# Reading an antibody interface, one candidate at a time

Target, KaiB domain-containing protein from Bacteria: MFQLRLYVAGQTQRSRDAMRDLSALLEATMAGRYSLVIVDVLKEPEQAREYDVFATPTLVKSNPPPVRKVVGNFRDPERVLAGLGMRP

Starting antibody Fv, HC then LC, residues numbered sequentially along each chain: VH: QVQLVESGGGVVQPGRSLRLSCAASGFTIDDYSVHWVRQAPGKGLEWVALILFPFDLKYYADSVKGRFTISRDNSKNTVYLQVNTLRAEDTALYYCARDNLKNRISPRPYFDYWGQGTLVTVSS VL: QSVLTQPPSVSAAPGQMVTISCSGSSSKVDLGGVSWYQHLPGTAPKLLIYDANKRPSGIPDRFSGSKSGTSVTLGITGLQTGDEADYYCGTKGSGSLGWVFGGGTKLTVL

Modelled complex:
């Protein structure tokens, strides 16, 4: 079970695009094997400190170890999977 | 007490529109994904639409895509389904249902609470 | 044809046991995420089982779920006349956030 956290800043088009692209990738590659928590850093800024998140959108894989981060966007599945350390 | 109450159903002619409401109490509706599910007379349950936590991404069954619009008004703790260009096959009892997880997306969602339904009858 | 297949009806006498199957292609649905709903006409549907085999608080243990290969099964033991209802399985569609239900099973308690 992969534990993932998506950090965004507010309800913007960038946040919606990130969520859409990420959900499509997760369903195509990890269906049934992930949990995704969404953190809006404008509402809960203290949660960004836990994983040193300084930019949004940022995807964090908090489990399994090691902790990995992907910053910017999630349009390229190969880039995202590589950034999470999950390429076959 | 978690509760969902649907309203806005009625008898309408083909081609007309209605706005269905799903009012929540006992929880903040903005924290959850919410679905509409309908049941036509003598038929089974059919999923209709989803408004996704947190950014109100919207998903629809193919049978209603382009005709129905789901939306949310957080100040009223309410989700809406705008049902346009109604056809006879849209006659159904319409339920709203809460997706089970607060503030997250589950790969294995389920509907923990349902409303009692609001009836839409499309007849000439 | 529904993506999730259920028998249209089952029946048994009070005190007996029934099973209701729900089958689907693993390429189109996640059977491990199946939930079961009891629907008495004129009432809201009621969650009985989630994650194929887990029972929410308040549901009697005579309702059970299991998963085997290509199907998920709802089991009901100690049948009561009040169990006469329609039963639906449902899960999220693969590759999307959309939902699918089975066609439903009418349980008659004779």
């Amino acid at each position: 079970m992969f534990q993932l956290r998506l950090y965004v800043a507010g309800q913007t088009q960038r946040s919606r695009d990130a969520m859409r692209d990420l959900s499509a990738l997760l369903e195509a590659t990890m269906a049934g094997r992930y949990s995704l928590v969404i953190v809006d850093v404008l509402k809960e800024p203290e949660q960004a400190r836990e994983y040193d998140v300084f930019a949004t959108p940022t995807l964090v894989k908090s489990n399994p170890p090691p902790v990995r981060k992907v910053v910017g966007n999630f349009r390229d599945p190969e880039r995202v999977l590589a950034g999470l350390g999950m390429r076959p | 007490q978690v509760q969902l109450v649907e309203s806005g159903g009625g008898v309408v002619q083909p081609g007309r529109s209605l706005r269905l409401s799903c009012a929540a109490s006992g929880f903040t509706i903005d924290d959850y994904s919410v679905h509409w599910v309908r049941q036509a007379p003598g038929k089974g349950l059919e999923w209709v639409a989803l408004i996704l936590f947190p950014f109100d991404l919207k998903y629809y069954a193919d049978s209603v895509k382009g005709r129905f619009t789901i939306s949310r008004d957080n100040s009223k703790n309410t989700v809406y389904l705008q049902v346009n260009t109604l056809r006879a096959e849209d006659t159904a009892l319409y339920y709203c249902a809460r997706d089970n997880l607060k503030n997250r997306i589950s790969p294995r969602p389920y509907f923990d609470y349902w409303g009692q339904g609001t009836l839409v009858t499309v007849s000439s | 044809q529904s993506v999730l297949t259920q028998p249209p009806s089952v029946s048994a006498a009070p005190g007996q046991m029934v099973t209701i199957s729900c089958s689907g292609s693993s390429s189109k649905v996640d059977l491990g995420g199946v939930s079961w709903y009891q629907h008495l006409p004129g009432t809201a549907p009621k969650l009985l089982i989630y994650d194929a085999n887990k029972r929410p608080s308040g549901i009697p243990d005579r309702f059970s779920g299991s998963k085997s290969g290509t199907s998920v099964t709802l089991g009901i033991t100690g049948l009561q006349t009040g169990d006469e209802a329609d039963y639906y399985c449902g899960t999220k569609g693969s590759g999307s956030l959309g939902w699918v239900f089975g066609g439903g099973t009418k349980l008659t308690v004779l």

All structures and binding outcomes here are computed by a model; none has been measured.

## The HC CDR-H3 tip and the LC edge

### Candidate 1

Problem: Does HC I105->L / HC R108->Y / LC K92->N compromise recognition of the target, compared with the parent (here, the starting design)?

Solution: Yes, predicted recognition is badly compromised, and the parent stays. In the parent, HC I105 in CDR-H3 sits against target M19 and pairs backbone to backbone with target L36. HC R108 only grazes target G32, while LC K92 in CDR-L3 forms a salt bridge with target E27. The model finds no reliable placement for the variant, so its new contacts can't be read. One likely factor is that Asn has no charge to offer E27.

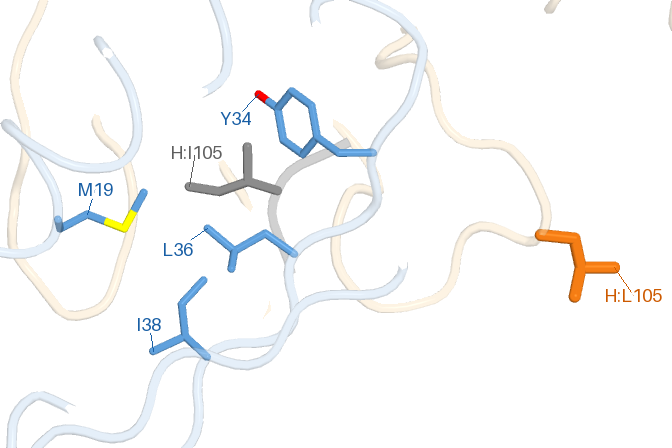
HC I105->L laid onto the parent's pose, with the old side chain gray, the new one orange and target M19, Y34, L36 and I38 blue. In every panel, a dashed line is a polar contact in that particular model; the text goes by what most predictions agree on, which may be fewer bonds.

### Candidate 2

Problem: Is the HC R104->F / LC K92->Y variant going to bind the target worse?

Solution: Yes, much worse by prediction, so the parent is kept. HC R104, in CDR-H3, hydrogen-bonds to target S35 and lies against target V37; LC K92 holds its salt bridge with target E27. Both swaps put an aromatic ring where a positive charge was. Phe and Tyr can't replace that charge, which probably hurts most opposite acidic E27. The modelled complex is too uncertain to show what the rings touch.

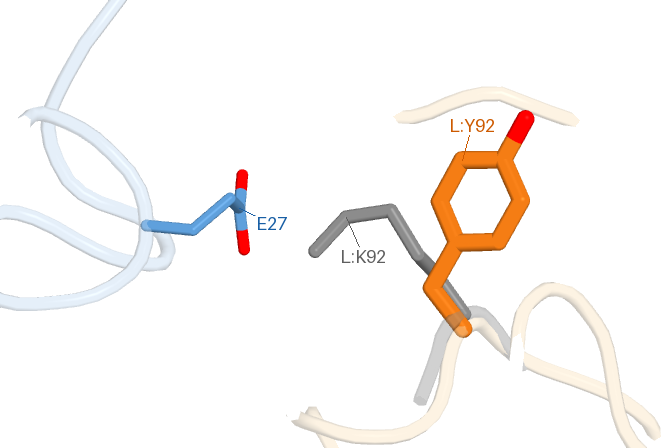
LC K92->Y laid onto the parent's pose, beside target E27.

### Candidate 3

Problem: True or false: compared with the parent, HC P54->V / HC I105->P / LC G95->A changes binding to the target very little.

Solution: False; predicted binding deteriorates sharply, and the parent remains. HC P54, in CDR-H2, makes a backbone hydrogen bond to target Q11 and touches target I38. HC I105 contributes its contact with target M19 and its backbone pairing with L36, and LC G95 lies loosely near target E27. No dependable pose emerges for the variant. Proline is poorly suited to backbone hydrogen bonding, so HC P105 may cost the L36 pairing, though the trial doesn't separate the three swaps.

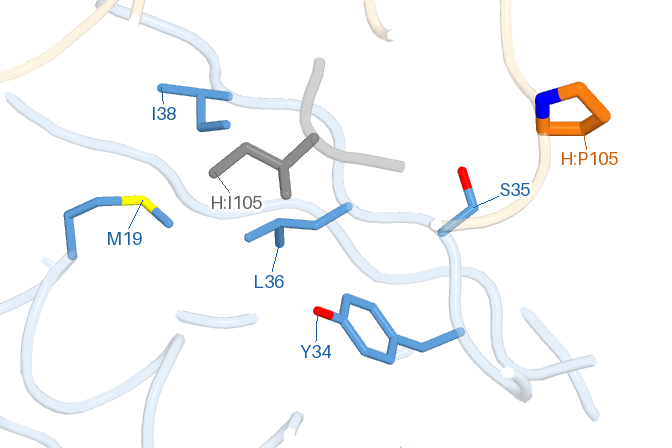
HC I105->P laid onto the parent's pose, with target M19, Y34, S35, L36 and I38.

### Candidate 4

Problem: Is the effect of HC F53->I / HC Y59->L / HC P107->Y on affinity positive, negative, or null?

Solution: Negative, and strongly so in the prediction; the parent carries on. HC F53 in CDR-H2 rests on target I38, HC Y59 makes slight contact with target S23, and HC P107 in CDR-H3 covers target G32 and Y34. The variant's placement can't be trusted, so the fate of these contacts is unknown. Tyr is much bulkier than Pro, and crowding near G32 is one possible reason.

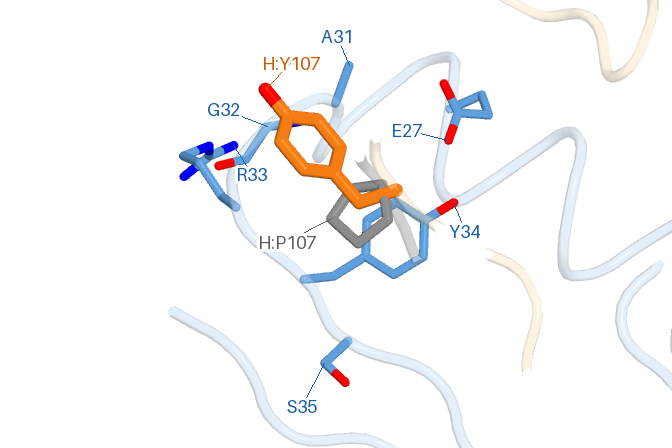
HC P107->Y, with target E27, A31, G32, R33, Y34 and S35.

## The HC CDR-H2 loop and the LC loops facing it

### Candidate 5

Problem: Claim: the HC P54->M / LC G33->Y / LC S96->T variant and the parent bind the target about equally. True or false?

Solution: False; the variant is predicted to bind far better and becomes the new parent. HC M54 gives up the backbone hydrogen bond to target Q11 but now lies against both Q11 and I38, where a long, greasy side chain plausibly helps. LC Y33, in CDR-L1, lightly meets target M1 and G32, where Gly reached nothing steady. LC T96 gains a backbone hydrogen bond to target E27. Elsewhere, HC D30 hydrogen-bonds to Q11. The three swaps share the credit.

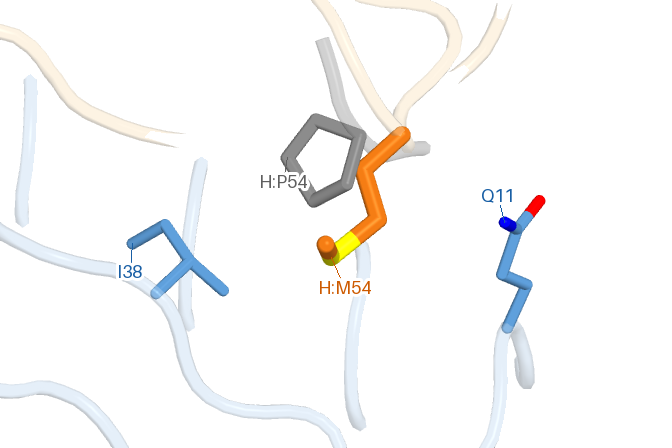
HC P54->M, with target Q11 and I38.

### Candidate 6

Problem: Will HC D56->S / HC R104->I / HC I105->A let the binder engage the target more strongly?

Solution: No, far less strongly by prediction, and the parent is retained. HC I105 in the parent touches target M19, Y34 and L36 and pairs with the L36 backbone; A105 holds none of this steadily. The small Ala side chain probably leaves too little greasy surface. HC I104 still covers target V37, and HC S56 loses only a faint contact with target R16. LC Y33 gains contact and a hydrogen bond with G32, without rescuing the set.

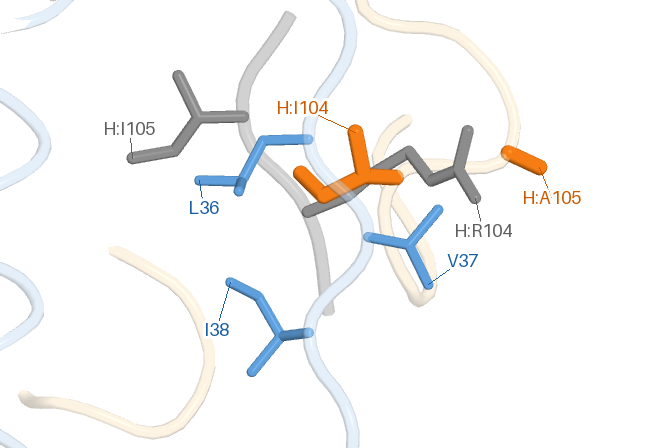
HC I105->A and HC R104->I, the old binder laid onto the new pose, with target L36, V37 and I38.

### Candidate 7

Problem: Does HC L57->A / LC G95->E / LC T96->V compromise recognition of the target?

Solution: Yes, the model expects a severe loss, so the parent stands. HC L57, in CDR-H2, lies on target M19 and R20; A57 reaches neither steadily, presumably because it is too short. In CDR-L3, E95 loses a weak touch on target E27 and A31, and V96 loses the backbone hydrogen bond to E27. Neighboring LC L97 also lets go of E27. The damage spans both chains, so no single swap can be blamed.

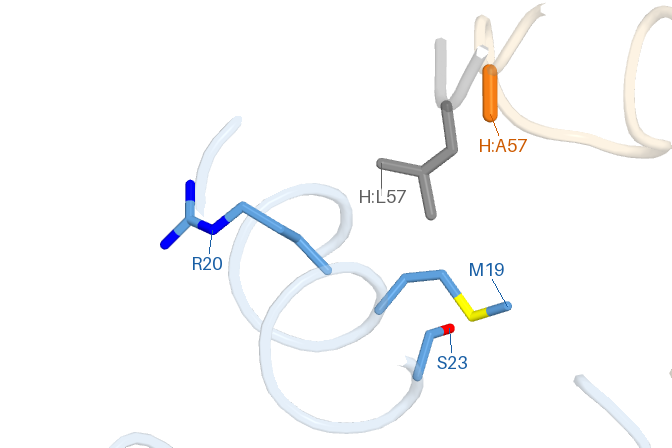
HC L57->A, with target M19, R20 and S23.

## The CDR-H3 base and the LC rim

### Candidate 8

Problem: Is the HC N103->L / LC D30->N variant going to bind the target worse?

Solution: No, better by prediction, and it becomes the parent. HC residue 103, in CDR-H3, pairs backbone to backbone with target I38 both before and after the swap, while LC residue 30, in CDR-L1, has no steady target contact in either version. The visible change is at HC M54, whose contact shifts from target I38 to D40. These contacts don't really explain the gain.

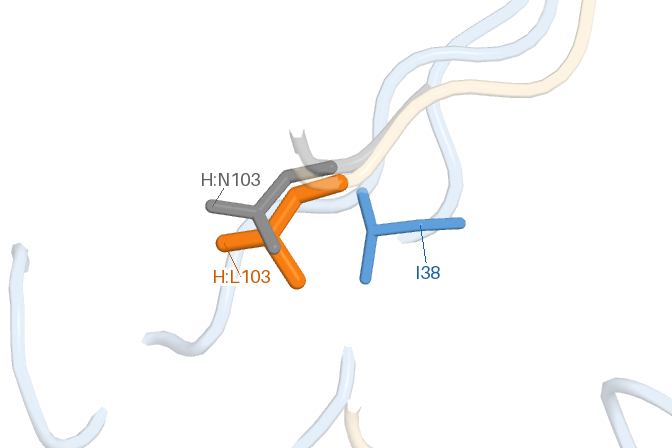
HC N103->L, with target I38.

### Candidate 9

Problem: True or false: compared with the parent, HC P109->L / LC L31->I / LC S94->Y changes binding to the target very little.

Solution: False; predicted binding improves, and this variant is the next parent. LC S94, in CDR-L3, only brushes target E27 and A31, whereas Y94 settles against A31, probably helped by its larger surface. HC L109 and LC I31 make no steady target contact, nor did the residues they replace. HC Y59 gains a hydrogen bond to target S23, while LC T96 loses its backbone bond to E27. The swaps were not tested apart.

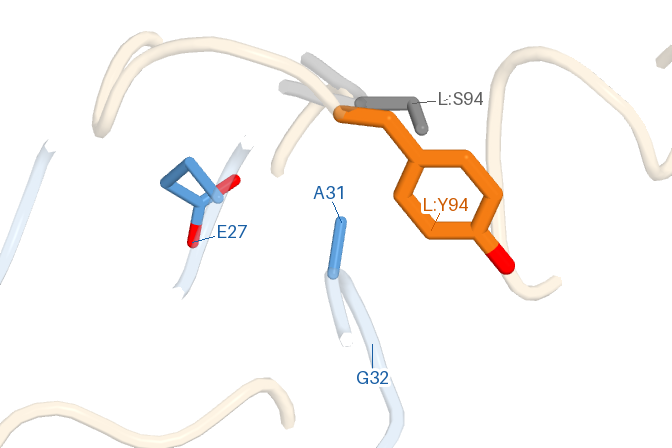
LC S94->Y, with target E27, A31 and G32.

### Candidate 10

Problem: Is the effect of HC F55->G / HC P107->Y / LC G95->A on affinity positive, negative, or null?

Solution: Negative, with a large predicted drop; the parent is unchanged. HC F55, in CDR-H2, spreads over target S15, R16, M19 and I38, HC P107 touches M1 and G32, and LC G95 makes a backbone hydrogen bond to E27. All three contacts vanish as the binder moves to a different pose. Replacing Phe with Gly removes an entire aromatic side chain, which may help loosen the original placement.

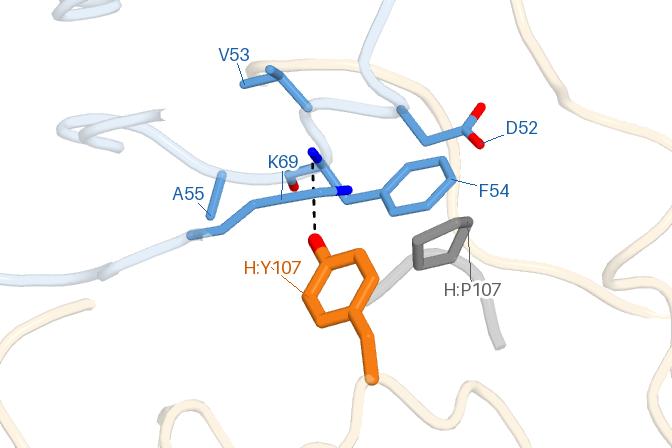
HC P107->Y, the old binder laid onto the new pose, with target D52, V53, F54, A55 and K69.

## The target helix and the strand beside it

### Candidate 11

Problem: Claim: the HC L57->W / HC I105->Q variant and the parent bind the target about equally. True or false?

Solution: False; the variant is predicted to bind far worse, leaving the parent in place. HC L57 covers target M19 and R20, and HC I105 meets M19, Y34 and L36 while pairing with the L36 backbone. The model can't place the altered binder convincingly. Gln brings a polar group to a largely greasy site, a plausible handicap, but Trp at 57 may matter just as much.

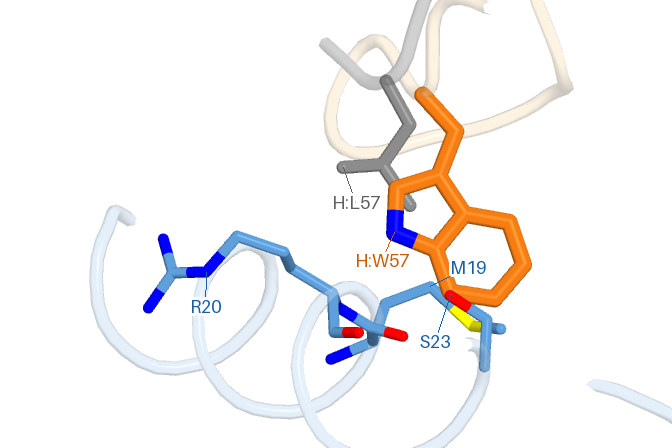
HC L57->W laid onto the parent's pose, with target M19, R20 and S23.

### Candidate 12

Problem: Will HC D56->A / HC L103->W / LC N30->S let the binder engage the target more strongly?

Solution: No, about as strongly by prediction, so the parent is not replaced. HC W103 keeps the backbone pairing with target I38 and adds side-chain contact with I38, D40 and K43. HC A56 drops a faint contact with R16, and LC S30 brushes G32 just as N30 did. The extra Trp contacts bring no predicted gain, and the contact list doesn't say why.

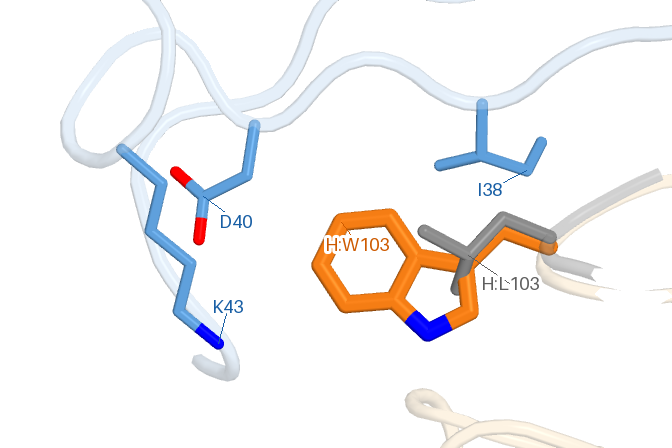
HC L103->W, with target I38, D40 and K43.

### Candidate 13

Problem: Does HC L103->V / HC I105->T / HC S106->W compromise recognition of the target?

Solution: Yes, predicted recognition falls drastically, and the parent holds. HC W106 takes over contact with target M19, Y34 and L36, adds S23, and pairs with the L36 backbone in place of residue 105. T105 is left with glancing contacts, and V103 loses its pairing with I38, which HC R104 picks up while losing its bond to S35. HC D31 even gains a salt bridge with K43. New contacts are plentiful, but the loop's original arrangement is gone, which may be the cost.

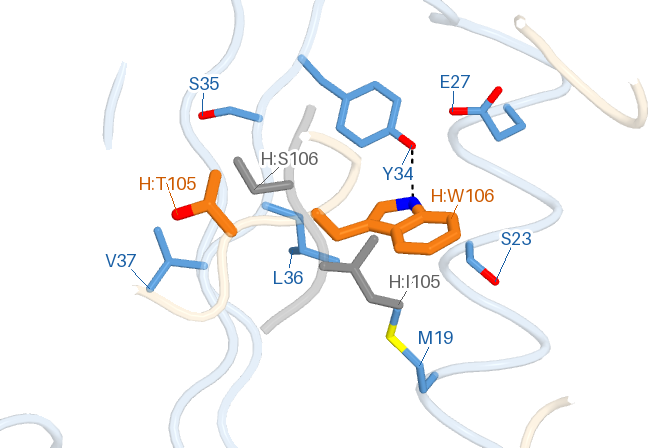
HC S106->W and HC I105->T, the old binder laid onto the new pose, with target M19, S23, E27, Y34, S35, L36 and V37.

### Candidate 14

Problem: Is the HC F55->K / HC L57->W / HC Y59->I variant going to bind the target worse?

Solution: Yes, much worse in the model, and the parent is kept. HC K55 swaps Phe's contacts with target S15, R16, M19 and I38 for M19, R20 and a hydrogen bond to S23. Its positive charge sits poorly, one would expect, near basic R16 and R20. HC W57 and I59 hold no steady contact, so the Y59 bond to S23 is lost. A new salt bridge from HC D30 to R16 doesn't compensate.

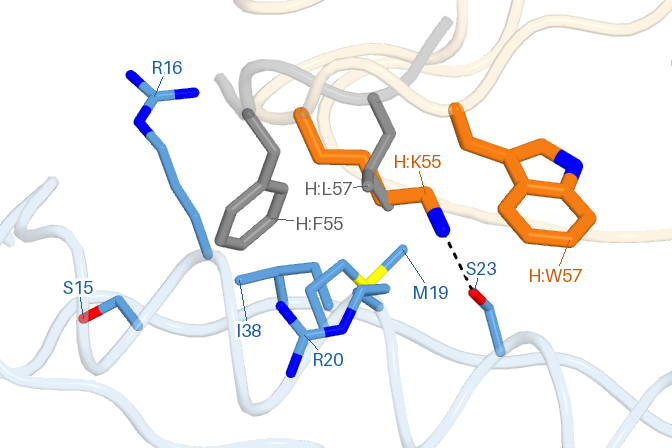
HC F55->K and HC L57->W, with target S15, R16, M19, R20, S23 and I38.

### Candidate 15

Problem: True or false: compared with the parent, HC L57->G / HC I105->K / LC Y94->R changes binding to the target very little.

Solution: False; binding is predicted to deteriorate greatly, and the parent survives. The swaps hit HC L57 on target M19 and R20, HC I105 on M19, Y34 and L36, and LC Y94 on A31. The resulting pose is too doubtful to interpret. A charged Lys is an unlikely match for the greasy M19 and L36, though the other two swaps may contribute.

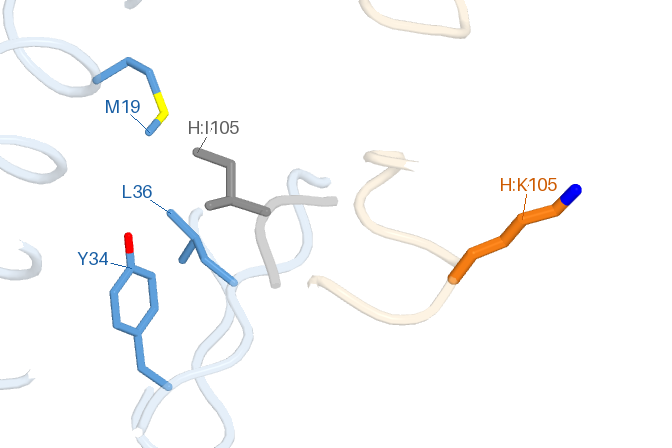
HC I105->K laid onto the parent's pose, with target M19, Y34 and L36.

### Candidate 16

Problem: Is the effect of HC L57->I / HC R104->F / HC S106->L on affinity positive, negative, or null?

Solution: Negative, and heavily so by prediction; the parent continues. HC L57 lies on target M19 and R20, HC R104 bonds to S35 and covers V37, and HC S106 skims Y34 and S35. The model offers no trustworthy pose for the variant. Phe can't supply Arg's hydrogen bond to S35, a reasonable suspect, while the milder L57->I can't be judged separately.

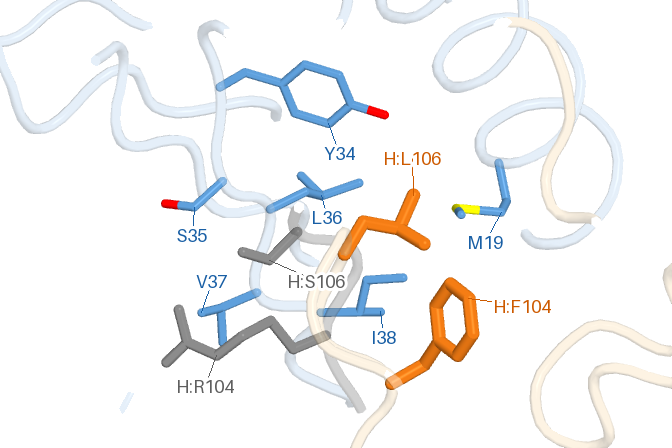
HC R104->F and HC S106->L, with target M19, Y34, S35, L36, V37 and I38.

### Candidate 17

Problem: Claim: the HC Y59->R / LC G95->D variant and the parent bind the target about equally. True or false?

Solution: False; the variant is predicted to bind worse, a plain loss rather than a collapse, and the parent stays. HC R59 only skims target S23, where Y59 made a hydrogen bond. LC D95 loses the backbone bond to E27, and two acidic side chains near each other probably repel. HC L57 also loses M19, while HC L103 gains contact with I38.

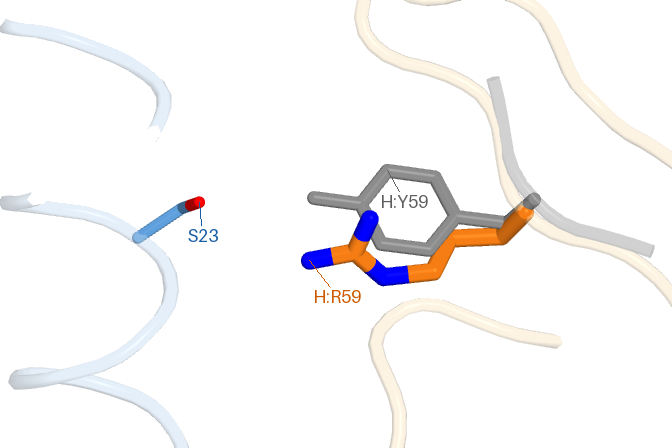
HC Y59->R, with target S23.

### Candidate 18

Problem: Will HC L57->A / HC R104->L / LC Y33->W let the binder engage the target more strongly?

Solution: No, far less strongly by prediction, and the parent is not displaced. HC A57 leaves target M19 and R20 uncovered. HC L104 keeps V37 and adds L36, but Leu has no polar group to restore the hydrogen bond to S35, a likely part of the cost. LC W33 settles on M1, yet HC I105 loses Y34 and HC P107 loses M1.

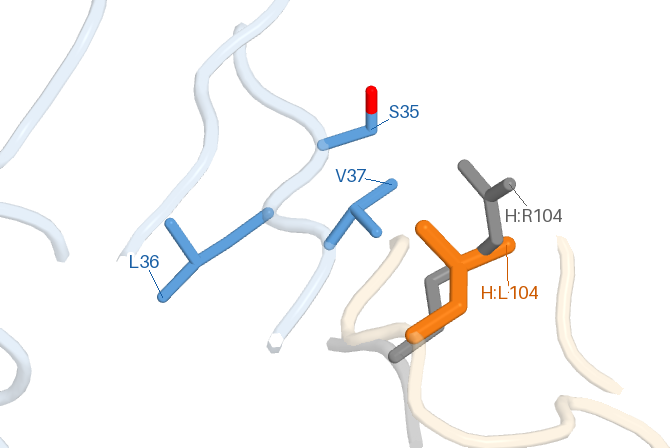
HC R104->L, with target S35, L36 and V37.

## The whole interface

The overall best is candidate 9, predicted to bind far better than the starting design. It carries HC P54->M / N103->L / P109->L and LC D30->N / L31->I / G33->Y / S94->Y / S96->T.

Final design, HC then LC: VH: QVQLVESGGGVVQPGRSLRLSCAASGFTIDDYSVHWVRQAPGKGLEWVALILFMFDLKYYADSVKGRFTISRDNSKNTVYLQVNTLRAEDTALYYCARDNLKLRISPRLYFDYWGQGTLVTVSS VL: QSVLTQPPSVSAAPGQMVTISCSGSSSKVNIGYVSWYQHLPGTAPKLLIYDANKRPSGIPDRFSGSKSGTSVTLGITGLQTGDEADYYCGTKGYGTLGWVFGGGTKLTVL

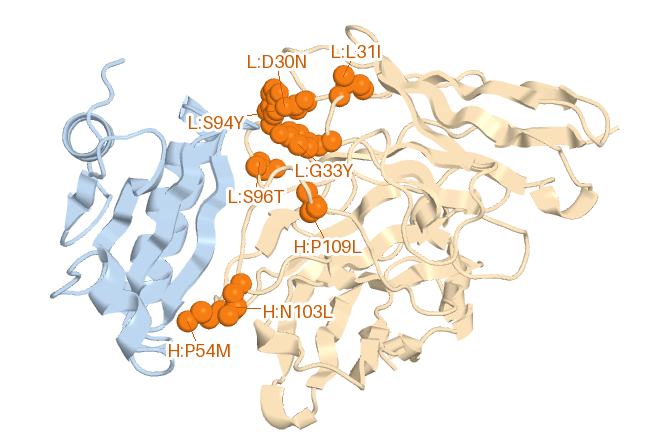
The whole final complex, target pale blue and binder pale orange, with the side chains that differ from the start as orange spheres.

## What this target wants from a binder

Every candidate combines swaps, so these lessons are what the predictions favor, not proof about single residues.

On the target helix, the predictions favor greasy side chains that also tolerate basic neighbors. HC F55 covers S15, R16 and M19; Gly and Lys there both appear in failing sets. HC L57 covers M19 and R20, and every set replacing it, with Ala, Gly, Ile or Trp, does far worse. HC Y59 suits S23, and Leu, Ile and Arg all appear in weaker sets.

Along the strand, keep HC I105: Leu, Pro, Ala, Gln, Thr and Lys all sit in sets that fare far worse. Keep HC R104 too, since it pairs a hydrogen bond to S35 with contact on V37, and Phe, Ile and Leu never appear in a successful set. At HC 103 the backbone pairing with I38 seems to matter more than added bulk: Leu and Trp score alike, while the set with Val loses the pairing and fails. HC M54 joins the strongest gain, and HC P107 looks safer than Tyr.

Near E27, favor LC K92 for its opposite charge, and keep LC G95, avoiding acids there. LC Y94 suits A31. LC T96's backbone bond to E27 seems dispensable, as does HC D56's faint touch on R16.

Above all, avoid trading established contacts for merely numerous ones.